The target is a SnoaL-like domain-containing protein.

Target sequence: MVDDQVSRNLKGMDDLDFTGWNRADWDGVFAHHHTDDVLVDWKGQPPTRGVREHIDAMKAYVASVGGTPPQITSHPIAFGSGEWTCVIGEFEGGGRMVTVAKWHDGAIAEEYIWA

Starting nanobody, numbered sequentially along the chain: AVQLQASGGGFVQPGGSLRLSCAASGFDLSEYSAGWFRQAPGKEREFVSYIRKADGTLYYEDSVKGRFTISRDNSKNTVYLQMNSLRAEDTATYYCAALKLGRGILDFKIYWGQGTQVTVSS

All structures and outcomes described here are computational predictions, not experimental measurements.

The first mutant carries I105P, and the modelled interface improves over the starting design. In the binder's CDR3, Ile105 rests against target Pro70, Phe91 and Gly95; proline keeps the first two and lets go of Gly95. Since no contact is added, the benefit may come from the proline ring stiffening the loop in a suitable shape. Pro105 is carried forward.

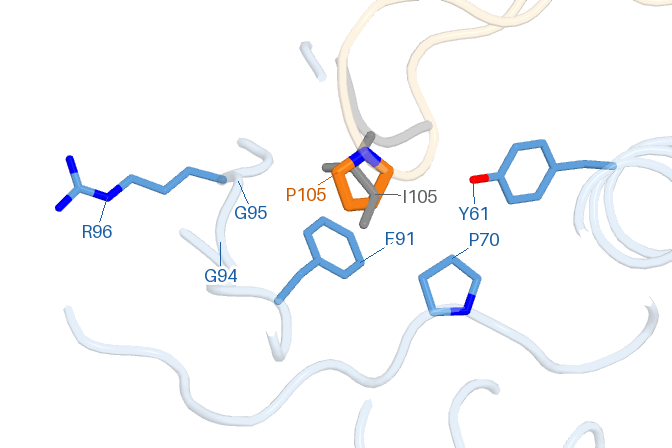
The I105P swap near target Pro70, Phe91 and Gly95, with the old side chain in gray, the new one in orange and target residues in blue. Only one of the repeated predictions is pictured each time, with dashes for its possible hydrogen bonds; only those that persist from model to model count as bonds in the text.

F108I+I110S is expected to hurt badly. In the best design so far, CDR3 residue Phe108 lies against target Trp42, Met58 and Tyr61, while binder Ile110 makes a backbone hydrogen bond to target Gln45. The mutant cannot be placed reliably on the target. Both swaps remove hydrophobic bulk, a plausible cause, but their effects cannot be separated.

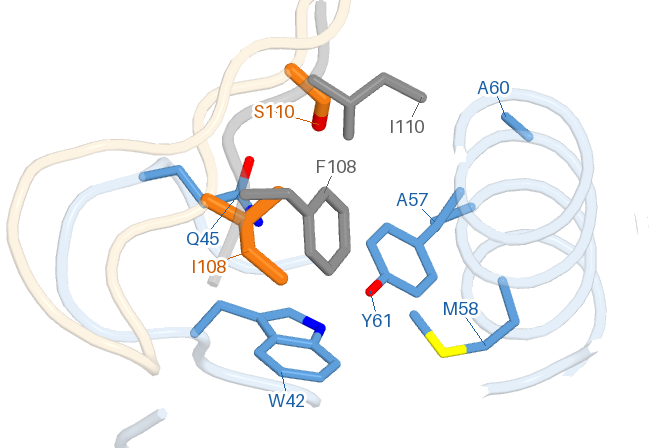
F108I+I110S overlaid on the earlier design's pose, with target Trp42, Gln45, Met58 and Tyr61.

For L106I, the predicted effect is negative. Leu106 of CDR3 sits in a hydrophobic pocket formed by target Trp21, Trp42, Tyr61, Phe91 and Met97. Isoleucine touches the same residues but loses leucine's backbone hydrogen bond to Tyr61. Branching closer to the main chain may change how the residue seats in the pocket, and Leu106 stays.

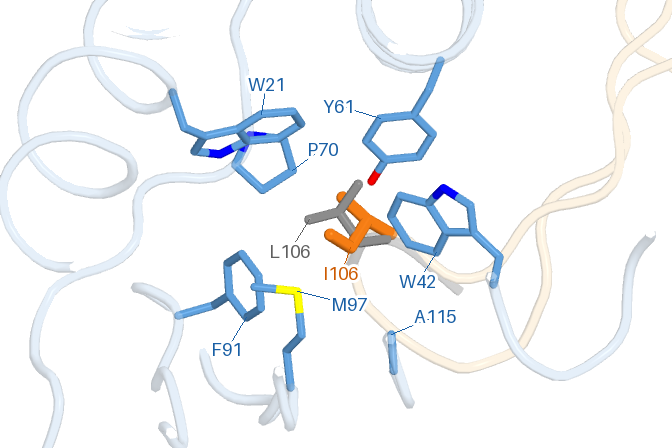
L106I among target Trp21, Trp42, Tyr61, Phe91 and Met97.

F108L is predicted to impair binding severely. With leucine in place of the binder's ring against target Trp42, Met58 and Tyr61, no dependable pose emerges. Leucine is also hydrophobic, which suggests that this site needs the particular size and flat shape of phenylalanine.

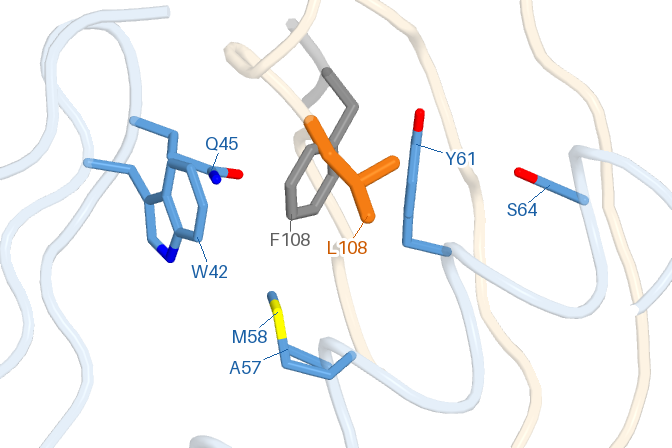
F108L superimposed on the earlier design's pose, beside target Trp42, Met58 and Tyr61.

With L106Y, the modelled interface deteriorates. The binder's tyrosine retains leucine's pocket contacts and backbone hydrogen bond, and also reaches target Met58, Ile113 and Ala115. Touching more of the target is therefore not enough. The rigid ring may fit awkwardly, or its hydroxyl may be costly to bury.

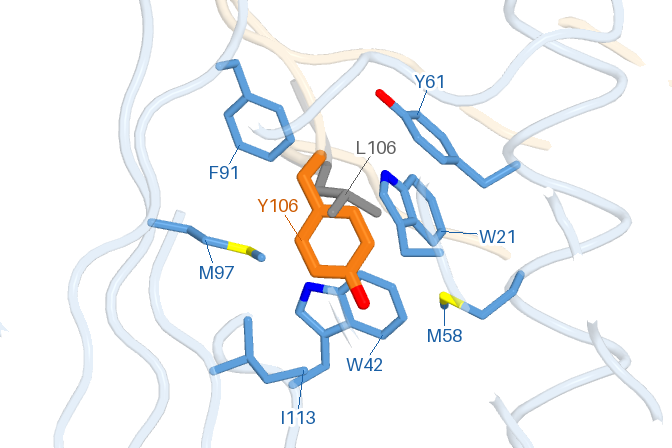
L106Y surrounded by target Trp21, Trp42, Met58, Tyr61, Phe91, Met97 and Ile113.

The swap I110L is expected to help. Leucine preserves this CDR3 position's backbone hydrogen bond to target Gln45 and adds packing against Ala57 and Ala60 on a target helix. Binder framework residue Phe37 also picks up contact with target Lys59. Leucine branches farther from the backbone, which probably lets it cover the small alanine side chains more fully. Leu110 joins Pro105 in the best design so far.

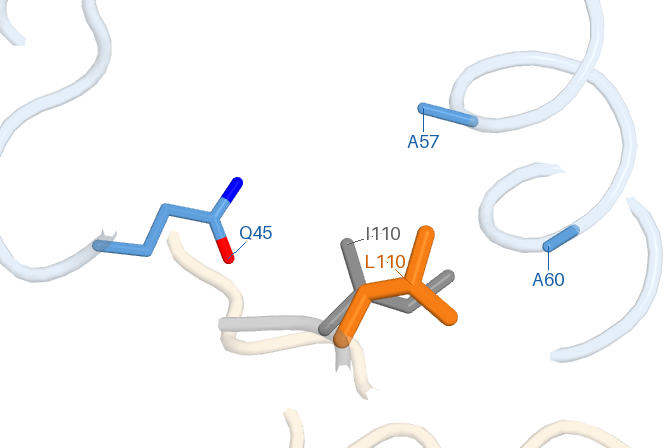
I110L beside target Gln45, Ala57 and Ala60.

L106F has a negative predicted effect. Phenylalanine meets the same pocket residues as leucine and keeps the backbone hydrogen bond to target Tyr61, but neighbouring binder Pro105 loses touch with target Pro70. Accommodating the ring may shift the loop, so the pocket seems selective for shape as well as hydrophobicity. The swap is not kept.

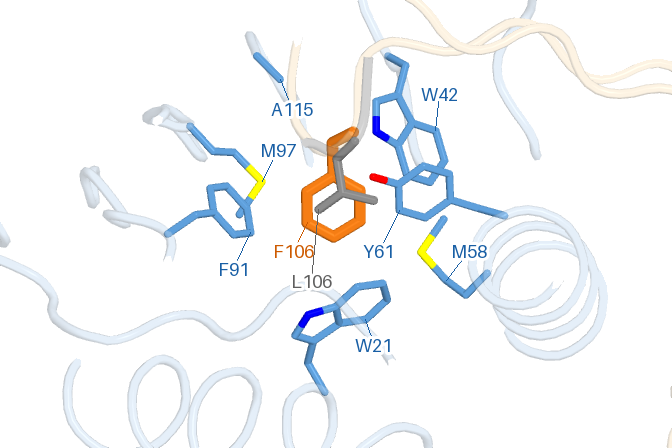
L106F with target Trp21, Trp42, Met58, Tyr61, Phe91 and Met97.

In the L101A+L106F mutant, the modelled interface deteriorates sharply. CDR3 residue Leu101 leans on target Tyr61 and Val65, whereas alanine makes no lasting contact. Binder Phe106 gains a backbone hydrogen bond to target Trp42 but misses Met58, and binder Pro105 again leaves target Pro70. Because L106F alone is less damaging, the further decline points to the loss of the Leu101 side chain, at least alongside Phe106.

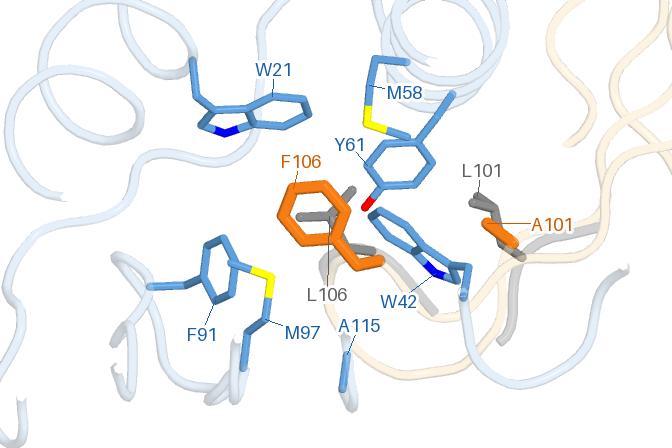
L101A+L106F, shown with target Trp21, Trp42, Met58, Tyr61 and Phe91.

Y50L+F108L is predicted to impair binding greatly. In CDR2, Tyr50 covers target Ala63 and Ser64, while leucine reaches only Ser64. Binder Leu108 keeps target Tyr61 and forms a backbone hydrogen bond to Gln45, but gives up Trp42 and Met58. F108L is already very damaging alone in an earlier design, so the part played by Y50L is unclear.

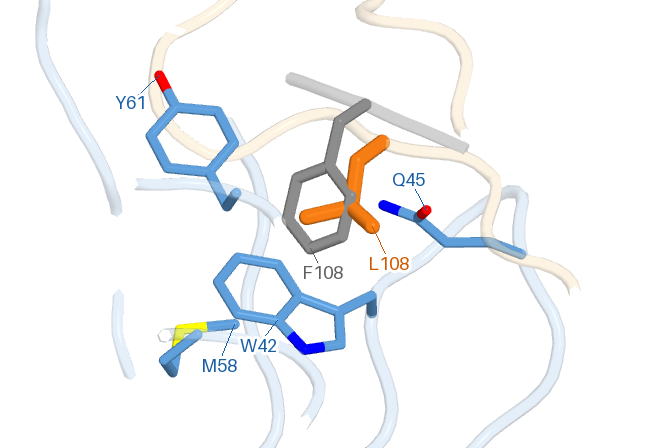
The F108L swap of Y50L+F108L, with target Trp42, Gln45, Met58 and Tyr61.

For D28T+Y59T, the predicted effect is positive. Neither aspartate nor threonine at CDR1 position 28 has a persistent contact with the target. Tyr59 in CDR2 only grazes target Gly66, and threonine loses even that. The contacts do not explain the gain, and neither swap can be credited alone. Both are carried forward with Pro105 and Leu110.

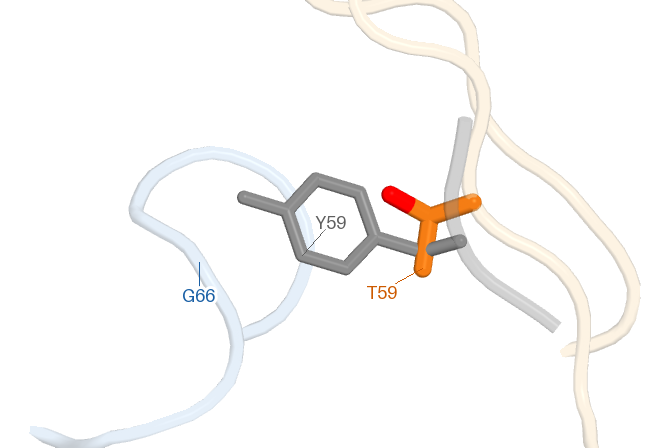
The Y59T swap of D28T+Y59T, near target Gly66.

F108L, now made on this updated design, is again expected to hurt severely. Binder Phe108 still nestles against target Trp42, Met58 and Tyr61, and the leucine mutant has no trustworthy placement. The swaps accumulated elsewhere apparently do not relieve the dependence on this ring.

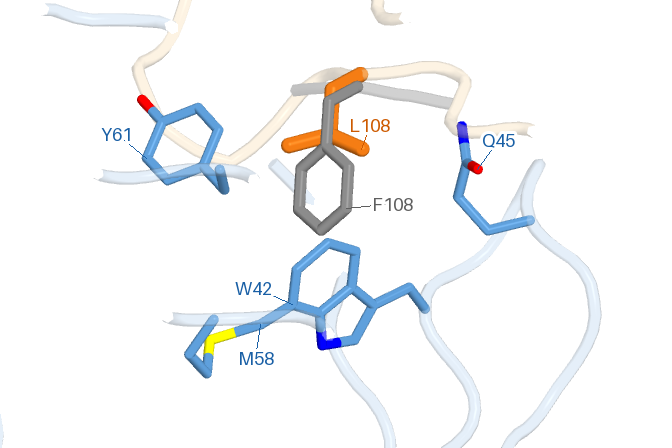
F108L next to target Trp42, Gln45, Met58 and Tyr61.

Y50H leaves the modelled interface about as good as before. The binder's histidine stays against target Ala63 and forms a hydrogen bond to its backbone, while giving up tyrosine's contact with target Ser64. The new polar interaction may offset the reduced packing of a smaller ring. With no clear gain, Tyr50 is retained.

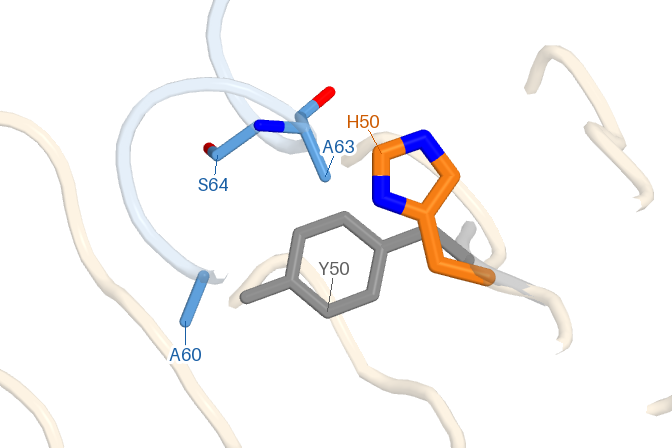
Y50H alongside target Ala60, Ala63 and Ser64.

The predicted effect of L110P is strongly negative. Binder Leu110 combines a backbone hydrogen bond to target Gln45 with packing against Ala57 and Ala60, but the proline mutant's position on the target is uncertain. Proline lacks an amide hydrogen and restricts the main chain, so it could disturb both interactions.

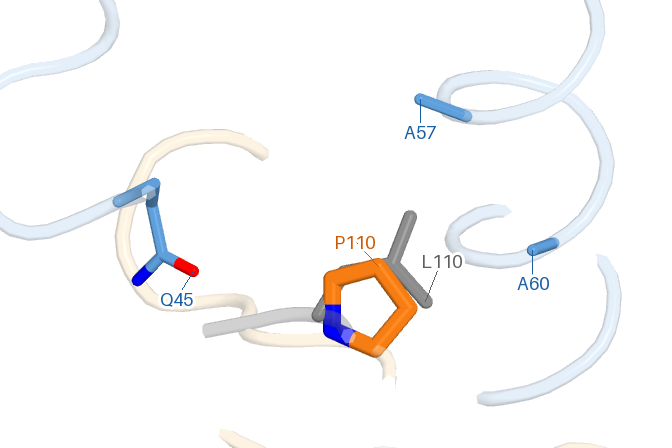
L110P with target Gln45, Ala57 and Ala60.

P105I+L110I, which restores two starting residues, is expected to hurt. Binder Ile105 regains target Gly95, but Ile110 only brushes target Gln45, Ala57 and Ala60. Target Ser64 gains a hydrogen bond from binder Tyr50 and loses contact with binder Leu99. The result agrees with the earlier separate benefits of Pro105 and Leu110, and both stay.

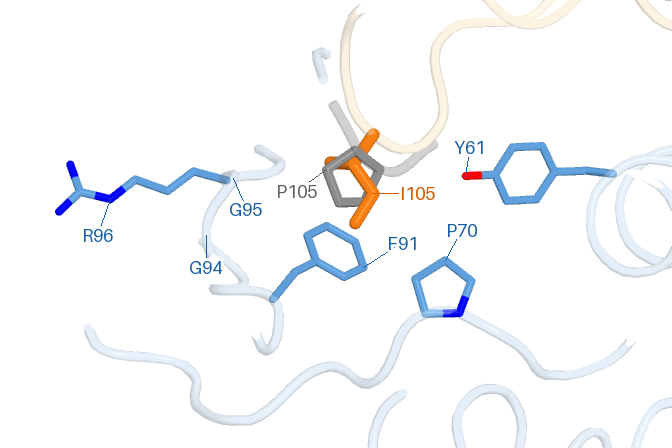
The P105I swap of P105I+L110I, near target Pro70, Phe91 and Gly95.

With F108W, the modelled interface deteriorates markedly. Tryptophan keeps target Trp42, Met58 and Tyr61 and adds Gln45. Elsewhere, binder Ser33 and Tyr50 gain interactions with target Ser64, binder Arg52 meets target Val65, and binder Pro105 leaves target Pro70. These scattered changes suggest that the larger ring shifts the binder, and that aromatic character is insufficient without the appropriate size.

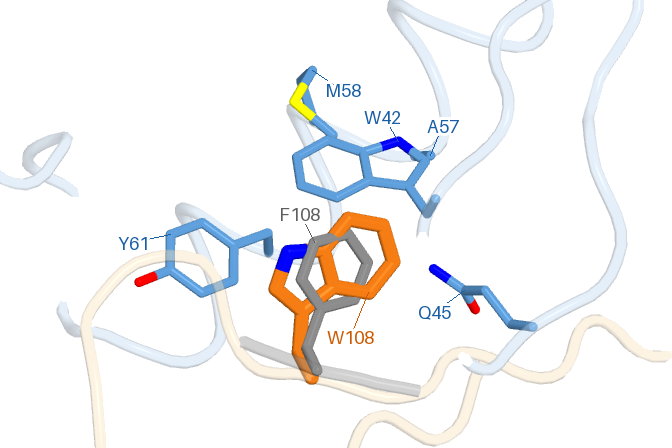
F108W among target Trp42, Gln45, Met58 and Tyr61.

L110H is predicted to impair binding substantially. Histidine holds the backbone hydrogen bond to target Gln45 and the contact with Ala57, but loses Ala60. A new backbone hydrogen bond between binder Phe108 and target Gln45 does not compensate. A flat, polar ring is probably a poorer partner than leucine for the alanine methyl groups.

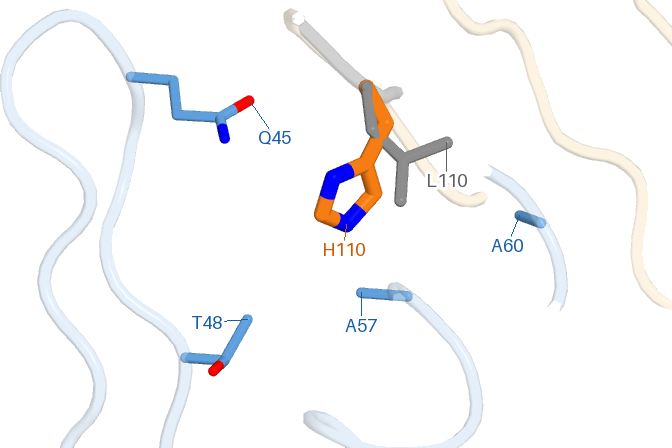
L110H near target Gln45, Thr48, Ala57 and Ala60.

D107L+F108Q has a large negative predicted effect. In CDR3, Asp107 only skims target Ala115, whereas Phe108 engages target Trp42, Met58 and Tyr61. The mutant yields no reliable pose from which to read new contacts. Given the other swaps at position 108, the polar glutamine is the likelier cause, although this pair does not isolate it.

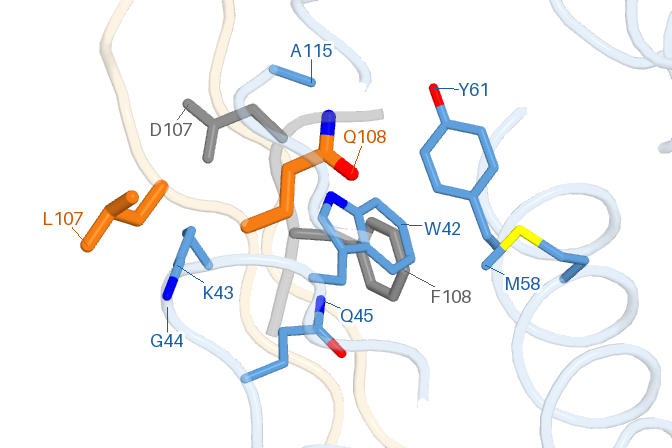
D107L+F108Q with target Trp42, Met58, Tyr61 and Ala115.

For D107V, the predicted effect is neutral. Valine settles against target Ala115, which aspartate hardly reaches, and target Ser64 gains a hydrogen bond from binder Tyr50 and contact with binder Leu101. The negative charge thus appears dispensable, but the added contacts bring no clear advantage, and Asp107 stays.

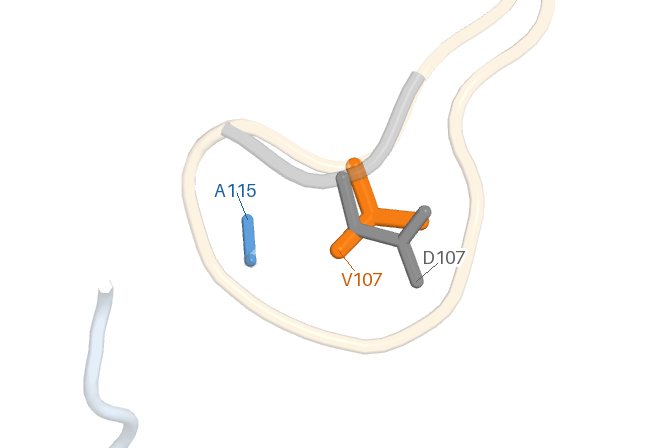
D107V beside target Ala115.

The best design overall is D28T+Y59T+I105P+I110L. Its interface is modelled with confidence, and it is predicted to bind far better than the starting nanobody.

Final sequence: AVQLQASGGGFVQPGGSLRLSCAASGFTLSEYSAGWFRQAPGKEREFVSYIRKADGTLTYEDSVKGRFTISRDNSKNTVYLQMNSLRAEDTATYYCAALKLGRGPLDFKLYWGQGTQVTVSS

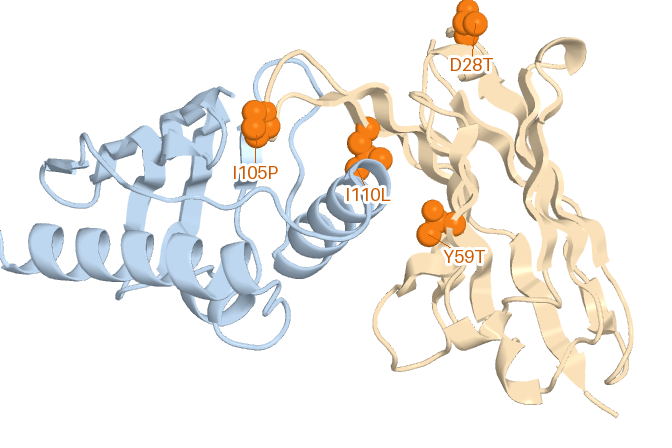
The whole final complex, with the target in pale blue, the binder in pale orange and the side chains changed by D28T+Y59T+I105P+I110L as orange spheres.

Against this target, the predictions favor a hydrophobic CDR3 with closely matched side-chain shapes. They prefer Phe108 against target Trp42, Met58 and Tyr61, and Leu106 in the adjoining pocket lined by target Trp21, Tyr61, Phe91 and Met97. They also favor proline at binder position 105 beside target Pro70 and Phe91, and leucine at 110, covering target Ala57 and Ala60 while keeping a backbone hydrogen bond to Gln45. Binder Leu101 appears worth keeping against target Tyr61 and Val65.

Around this core, binder framework residues Phe37, Phe47 and Trp112 lie along the target helix, and binder Glu44 and Arg45 form salt bridges with target Arg52 and Asp56, respectively, although no swap tests their importance. Binder position 50 tolerates histidine and position 107 tolerates valine, while the threonines at 28 and 59 are favored as a pair for no evident structural reason. The predictions argue against leucine or tryptophan at 108, isoleucine, phenylalanine or tyrosine at 106, and proline or histidine at 110. In the core, they reward fit over extra bulk, even when a larger side chain touches more of the target.